The target is the ribonuclease VapC from Alphaproteobacteria.

Target sequence: MPIVIDCSVAANWCLPDEDEEVAGHALALVSVDGMLVPPLFWYELRNVLIVGERRQRIEAADVAAALRLVAALPTRVEPAHDETLLLGLARSYLLSVYDAAYLELAKRTRSPLATLDRTLRRAAAAEAVEVVT

Starting minibinder: GKKKKSDEEEEFEEAEELAEKKGPDDVDEEMLARILALFRKLVQGIADLARNDPSDKEKLKKLYKLFFKLWKLLIRIHRRRARRQ

Folding the sequences together gives this model.
Amino acid sequence: MPIVIDCSVAANWCLPDEDEEVAGHALALVSVDGMLVPPLFWYELRNVLIVGERRQRIEAADVAAALRLVAALPTRVEPAHDETLLLGLARSYLLSVYDAAYLELAKRTRSPLATLDRTLRRAAAAEAVEVVT
Amino acid sequence: GKKKKSDEEEEFEEAEELAEKKGPDDVDEEMLARILALFRKLVQGIADLARNDPSDKEKLKKLYKLFFKLWKLLIRIHRRRARRQ
């Protein structure tokens, strides 16, 4: 069963100064079972890495290497979403639509969610979505 | 005991030392192959432990941590290869 991975976890994989246990656990699970992401994941990850580069947390060569390695992980991109569920989750938990997209995907597919965002973790728990610990 | 460290921990330390000794422009296909083999070994070890002894949370945490360290090392190695392109 693939794991829905949000950008906070993937950024933790890529940034050299971050090593959260949840992110390491998620990486091991993804390497076995694959990750499931909405298409916006790839743009979000690139944005976090470019901002990190501007703030001198990561060099341009590291950004290129990290993106190449994440792209090599077993990945399923799910382009579809349930609009009613998406907007309902965003409204109910005061999530950005971008954060709600990960929760919508996890809930609709009954997949586990990995995130370092406390608000998204709480929303997932309230929706009975399994959260990687 | 005879083993002070796991085979996987030993292999990681050897790979890390080798990566530190290489120059910034070196591309080492042998080192990359060793690291990818260790990746596969750790994935299999995590899966086996989760099936056979899931209560051993300390050992699982050590394997996850080693796996994450190996991933970070792999980024460093790919950094060098990216510079050639």

All structures and binding outcomes here come from computational prediction, and none has been measured in an assay.

The first mutant combines K59S and K61E in the binder's third helix. K59 has no steady target contact, while K61 forms a salt bridge with the target's E21. Built from the starting design, our initial baseline, this mutant is predicted to be the weaker binder. It has no reliable docked position. Putting a negative charge opposite E21 is the likely cause, although neither substitution is tested alone.

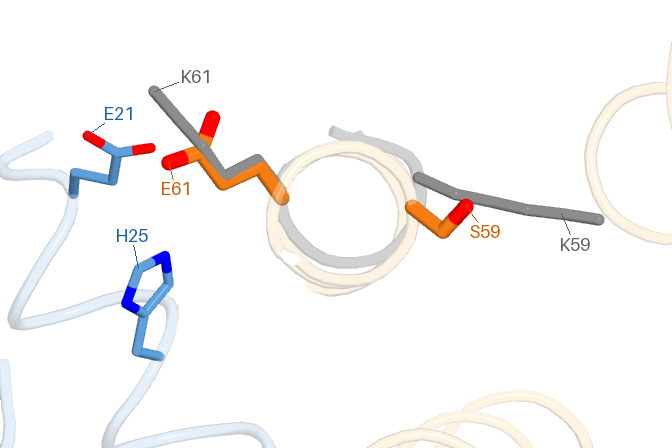
K61E and K59S with target E21 and H25, showing old side chains in gray, new ones in orange and target residues in blue. Only one of the repeated predictions is pictured each time, with dashes for its possible hydrogen bonds; the text goes by what most predictions agree on, which may be fewer bonds.

Next come F68N, I75R and R79Q, on the same helix. F68 rests against target W13, D19, A23, G24 and L27, I75 touches L69, and R79 lies against A61 and D62, forming a salt bridge with the latter. Carrying all three, the binder is greatly impaired in predicted binding relative to the baseline. Its placement becomes uncertain. Two hydrophobic side chains and a charge pair go at once, so the loss can't be assigned to any one of them.

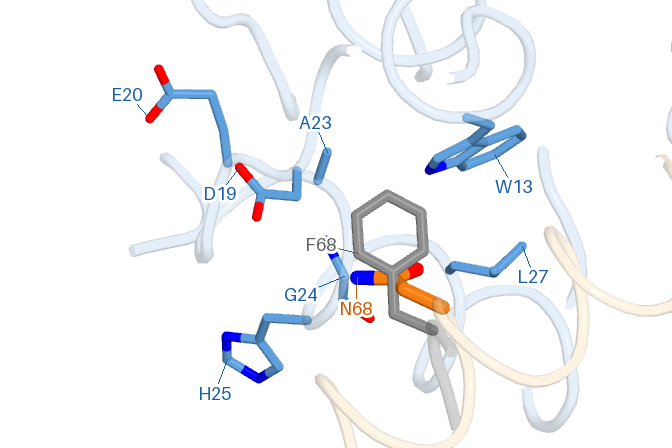
F68N, with the mutant laid onto the earlier design's pose, near target W13, D19, A23, G24 and L27.

F68N alone tests the ring that sits against target W13 and the A23–L27 stretch of helix. For this mutant, we'd expect weaker binding than the baseline's. Again the binder finds no dependable position. Asparagine is smaller and polar, so it probably can't cover the nonpolar surface that phenylalanine buries.

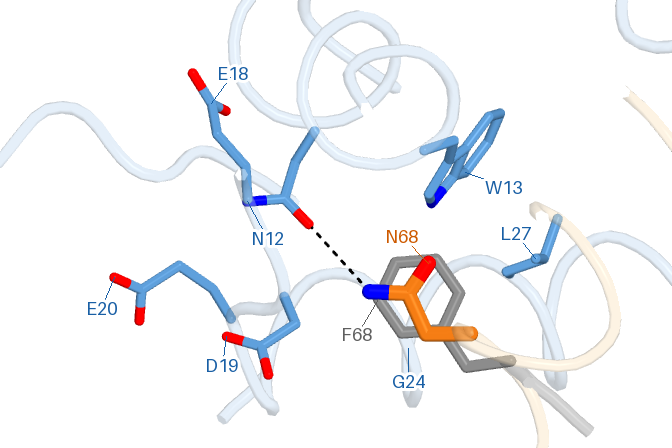
F68N beside target N12, W13, D19, G24 and L27.

R79V replaces the binder arginine that touches target A61 and pairs with D62. The resulting complex is likely looser than the baseline's. How it docks is unclear, but valine has neither the reach nor the charge to engage D62, which suggests that this salt bridge matters.

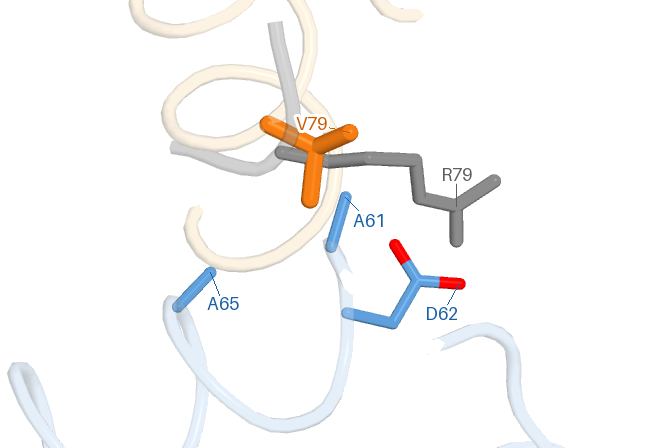
R79V with target A61, D62 and A65.

Y64E changes a third-helix tyrosine that lies against target H25 and A28. With it, the binder is predicted to attach less firmly. The glutamate still touches both residues and adds a hydrogen bond to H25, while the binder's F68 loses contact with target A23. An exposed hydrogen bond competes with water, and this one probably doesn't repay the loss of a broad aromatic surface.

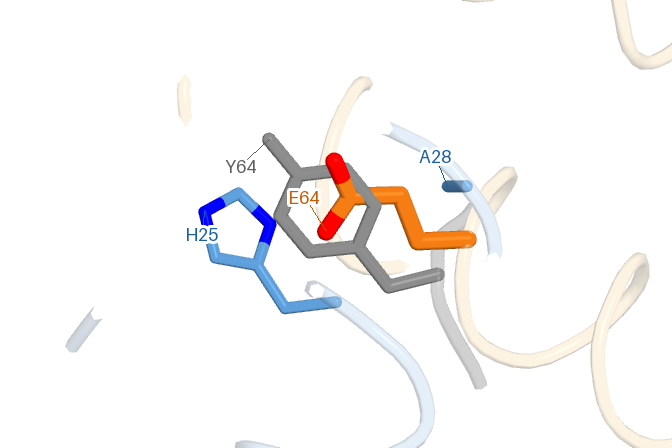
Y64E with target H25 and A28.

The following mutant pairs F68E with R79L, changing both the ring beside target W13 and L27 and the arginine paired with D62. Compared with the baseline, it is by far the weaker binder in the prediction. No trustworthy arrangement emerges. Leucine can't form the salt bridge, and glutamate brings negative charge toward the target's acidic E18–E20 loop, so both may contribute.

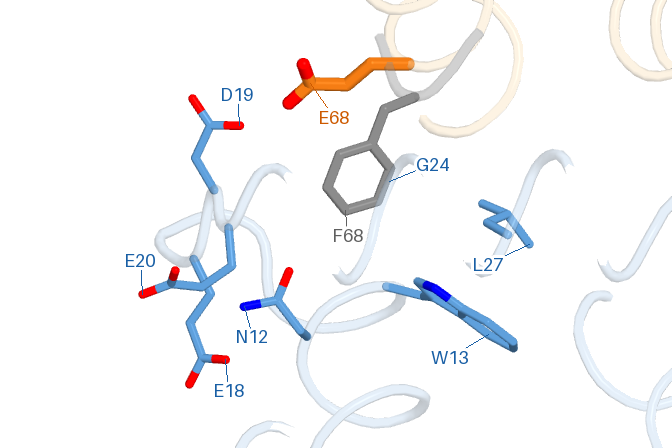
F68E near target W13, E18, D19, E20 and L27.

I75L swaps a third-helix isoleucine, which touches only target L69, for its isomer. Carrying it, the binder is improved in predicted binding, and this becomes the baseline. Leucine reaches target C14, A65 and A66 as well as L69. Farther along the binder, H78 now touches target R68, A82 touches A61, and R83 forms a salt bridge with E59. Leucine branches farther from the backbone and favors helices more than isoleucine does, which plausibly seats the end of this helix better.

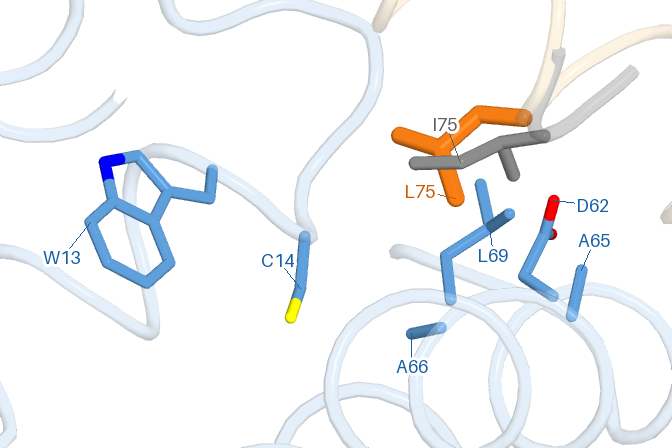
I75L among target C14, A65, A66 and L69.

Now take I46K with R83K. I46, in the binder's second helix, only grazes target A28 and V32, while R83 pairs with E59 and touches A61. We'd expect this mutant to bind much more weakly than the baseline. K83 keeps the arginine's contacts, but K46 makes no steady ones. Binder Q44 gains target V32, while V43 loses S31, A47 loses V32 and L75 loses A65. The pattern suggests that a charge at 46 unsettles the second helix, though I46K isn't isolated.

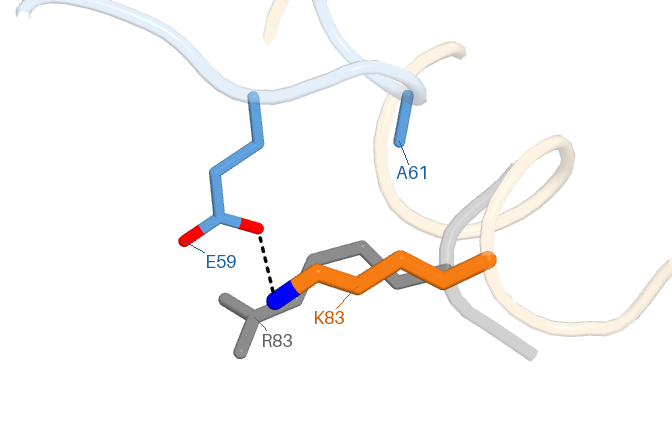
R83K with target E59 and A61.

F68A cuts the binder's ring against target W13, D19, A23, G24 and L27 down to a methyl group. This complex is likely far looser than the baseline's, and the binder can't be placed with confidence. Alanine is nonpolar and suits a helix, so the result suggests that position 68 also needs bulk.

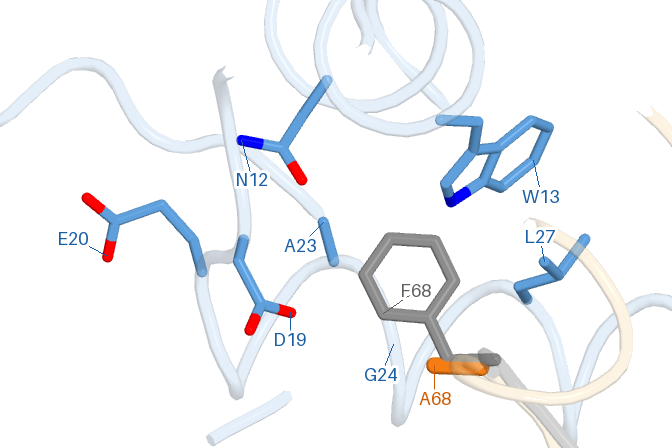
F68A with target W13, D19, A23, G24 and L27.

A50R and A82I enlarge two binder alanines. A50, in the second helix, has no steady target contact, and A82, near the end of the third, touches target A61. Carrying both, the binder is expected to attach more firmly, and the pair joins the baseline. R50 lies against target L29 and forms a salt bridge with D33, I82 covers A61, A64 and A65, and binder I46 settles onto V32. Either substitution could help, one through an added charge pair and the other by covering an alanine-rich helix face.

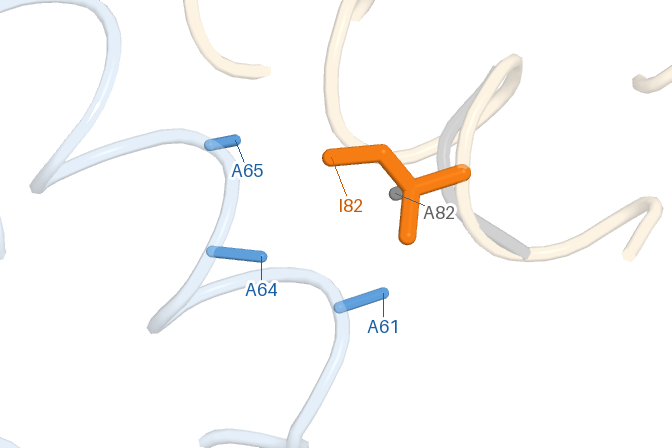
A82I with target A61, A64 and A65.

V43A, I46T and R50F all fall in the binder's second helix. V43 touches target S31 and V32, I46 touches V32, and R50 touches L29 and pairs with D33. Against the baseline, this mutant is computed to be the weaker binder. A43 only brushes the target, T46 contacts A28, and F50 keeps L29 but loses the salt bridge. Binder R51 pairs with D33 instead, and L75 loses target A65. Since D33 still has a partner, thinner hydrophobic cover over V32 may be the larger cost, but the three can't be separated.

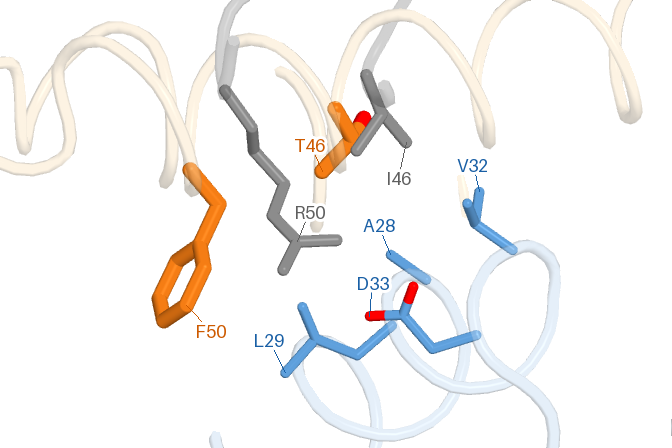
R50F and I46T with target A28, L29, V32 and D33.

Another mutant combines R50H, K72A and R83K. The binder's arginines pair with target D33 and E59, and its K72 hydrogen-bonds to the backbone of target N12, W13, L15 and E18. With these substitutions, predicted binding is severely impaired relative to the baseline. The docking is too uncertain to read contacts from. K72 appears to cap the exposed carbonyls where a target helix turns into a loop, which alanine can't do. That makes K72A a strong suspect, although the mostly neutral histidine at 50 could add to the loss.

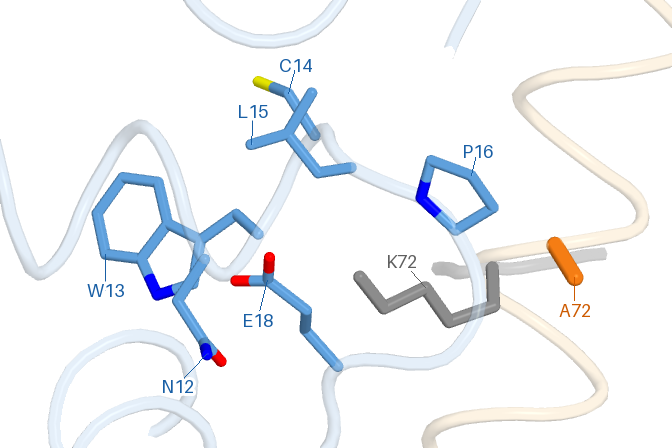
K72A beside target N12, W13, C14, L15, P16 and E18.

F67L, H78Q and R83K are all on the third helix. F67 touches target L27, A28 and S31, H78 touches A65, R68 and L69, and R83 pairs with E59 beside A61. For this mutant, we'd expect stronger binding than the baseline's, so all three are carried forward. L67 keeps only A28, Q78 keeps A65 and L69, and K83 preserves the arginine's contacts.

Elsewhere, binder K61 regains its salt bridge with target E21, but R81 comes near the like-charged target R68. Binder I46, R50 and L75 also lose their packing against V32, L29 and A65, respectively. The contacts don't really explain this gain. It does show that R83K, present in two much poorer mutants, can be tolerated.

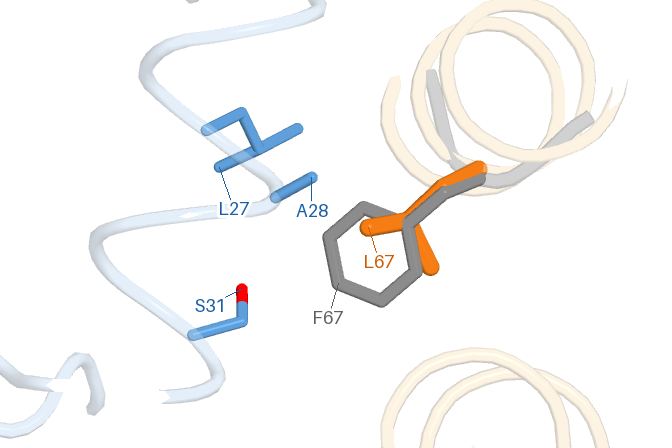
F67L with target L27, A28 and S31.

F68Q, K72N and K83N put amides in place of the binder's ring beside target W13, its lysine bonded to the target backbone, and its lysine paired with E59. The complex is likely looser than the baseline's. Q68 only skims its surroundings, N72 just reaches W13 without the backbone hydrogen bonds, and N83 grazes A61 with no salt bridge. Binder L74 gains target L69, while L75 loses C14. The amides probably lack the nonpolar bulk needed at 68 and the reach and charge used at 72 and 83.

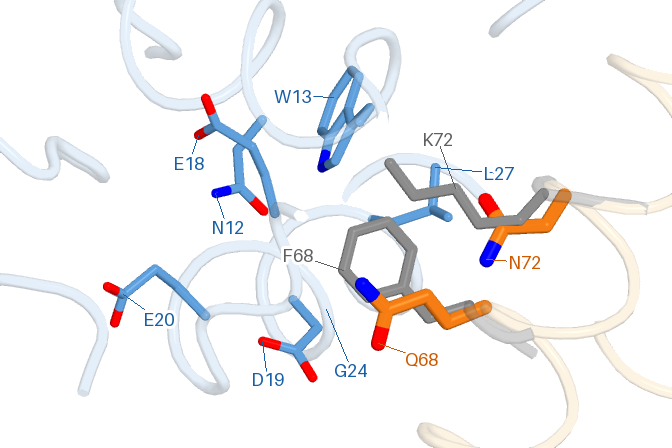
F68Q and K72N with target N12, W13, E18, D19 and L27.

W71F shrinks a third-helix tryptophan that hydrogen-bonds to the backbone of target W13 and nestles among W13, L27, L69, V70 and L73. The binder is predicted to attach about as firmly as before, so the baseline keeps tryptophan. Phenylalanine retains W13, L27 and L69 but gives up the hydrogen bond, V70 and L73. Meanwhile, binder L67 picks up target L27, and L74 picks up L69. These neighbors may make up for the smaller ring.

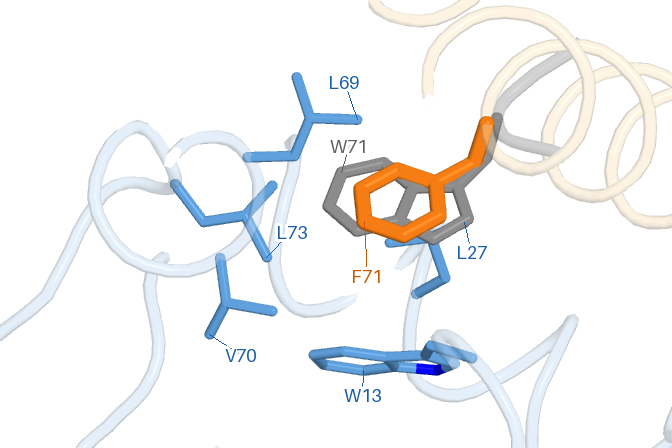
W71F among target W13, L27, L69, V70 and L73.

I77V shortens a third-helix residue with no steady target contact. This mutant is predicted to be neither appreciably stronger nor weaker than the baseline, which stays as it is. Valine also stays clear of the target, so this conservative change probably has little effect on the interface.

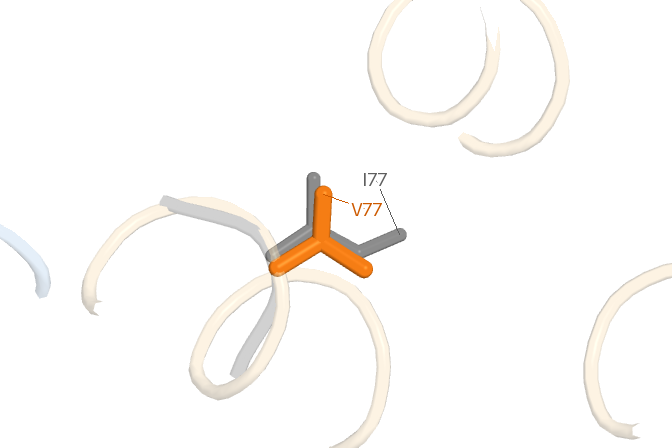
I77V, with no target residue close enough to be drawn.

The best design overall carries A50R, F67L, I75L, H78Q, A82I and R83K. It is predicted to bind far better than the starting design, with a confidently modelled interface.

Final sequence: GKKKKSDEEEEFEEAEELAEKKGPDDVDEEMLARILALFRKLVQGIADLRRNDPSDKEKLKKLYKLLFKLWKLLLRIQRRRIKRQ

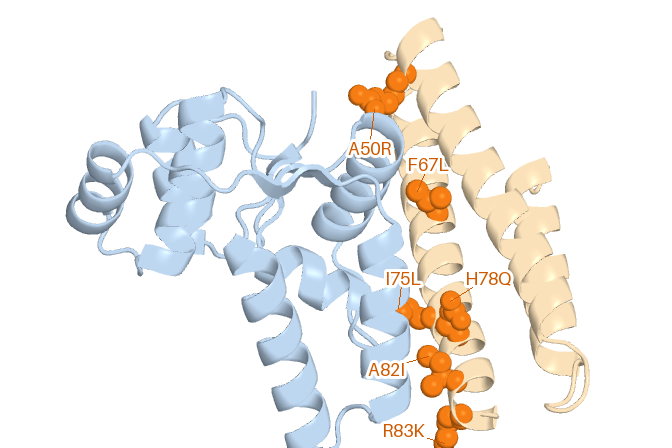
The final complex, with the target in pale blue, the binder in pale orange and the side chains that differ from the start as orange spheres.

For this target, the predictions favor a binder whose third helix lays large nonpolar side chains over the surface around target W13, L27 and L69. Binder position 68 wants phenylalanine over every smaller or polar residue tried, 71 accepts tryptophan or phenylalanine, 75 prefers leucine to isoleucine, and 64 prefers tyrosine to glutamate. Isoleucine at 82 and hydrophobic residues at 43 and 46 also look useful, though they were only tested in combinations.

Around that core, the predictions favor long, positive side chains on the binder: K72 for the target backbone from N12 to E18, R79 for D62, K61 for E21, R50 for D33, and lysine or arginine at 83 for E59. Of these, only position 79 was tested alone. They argue against shrinking F68, placing acids near the target's E18–E21 stretch, putting a charge at 46, or trading aromatic packing at 64 for a hydrogen bond.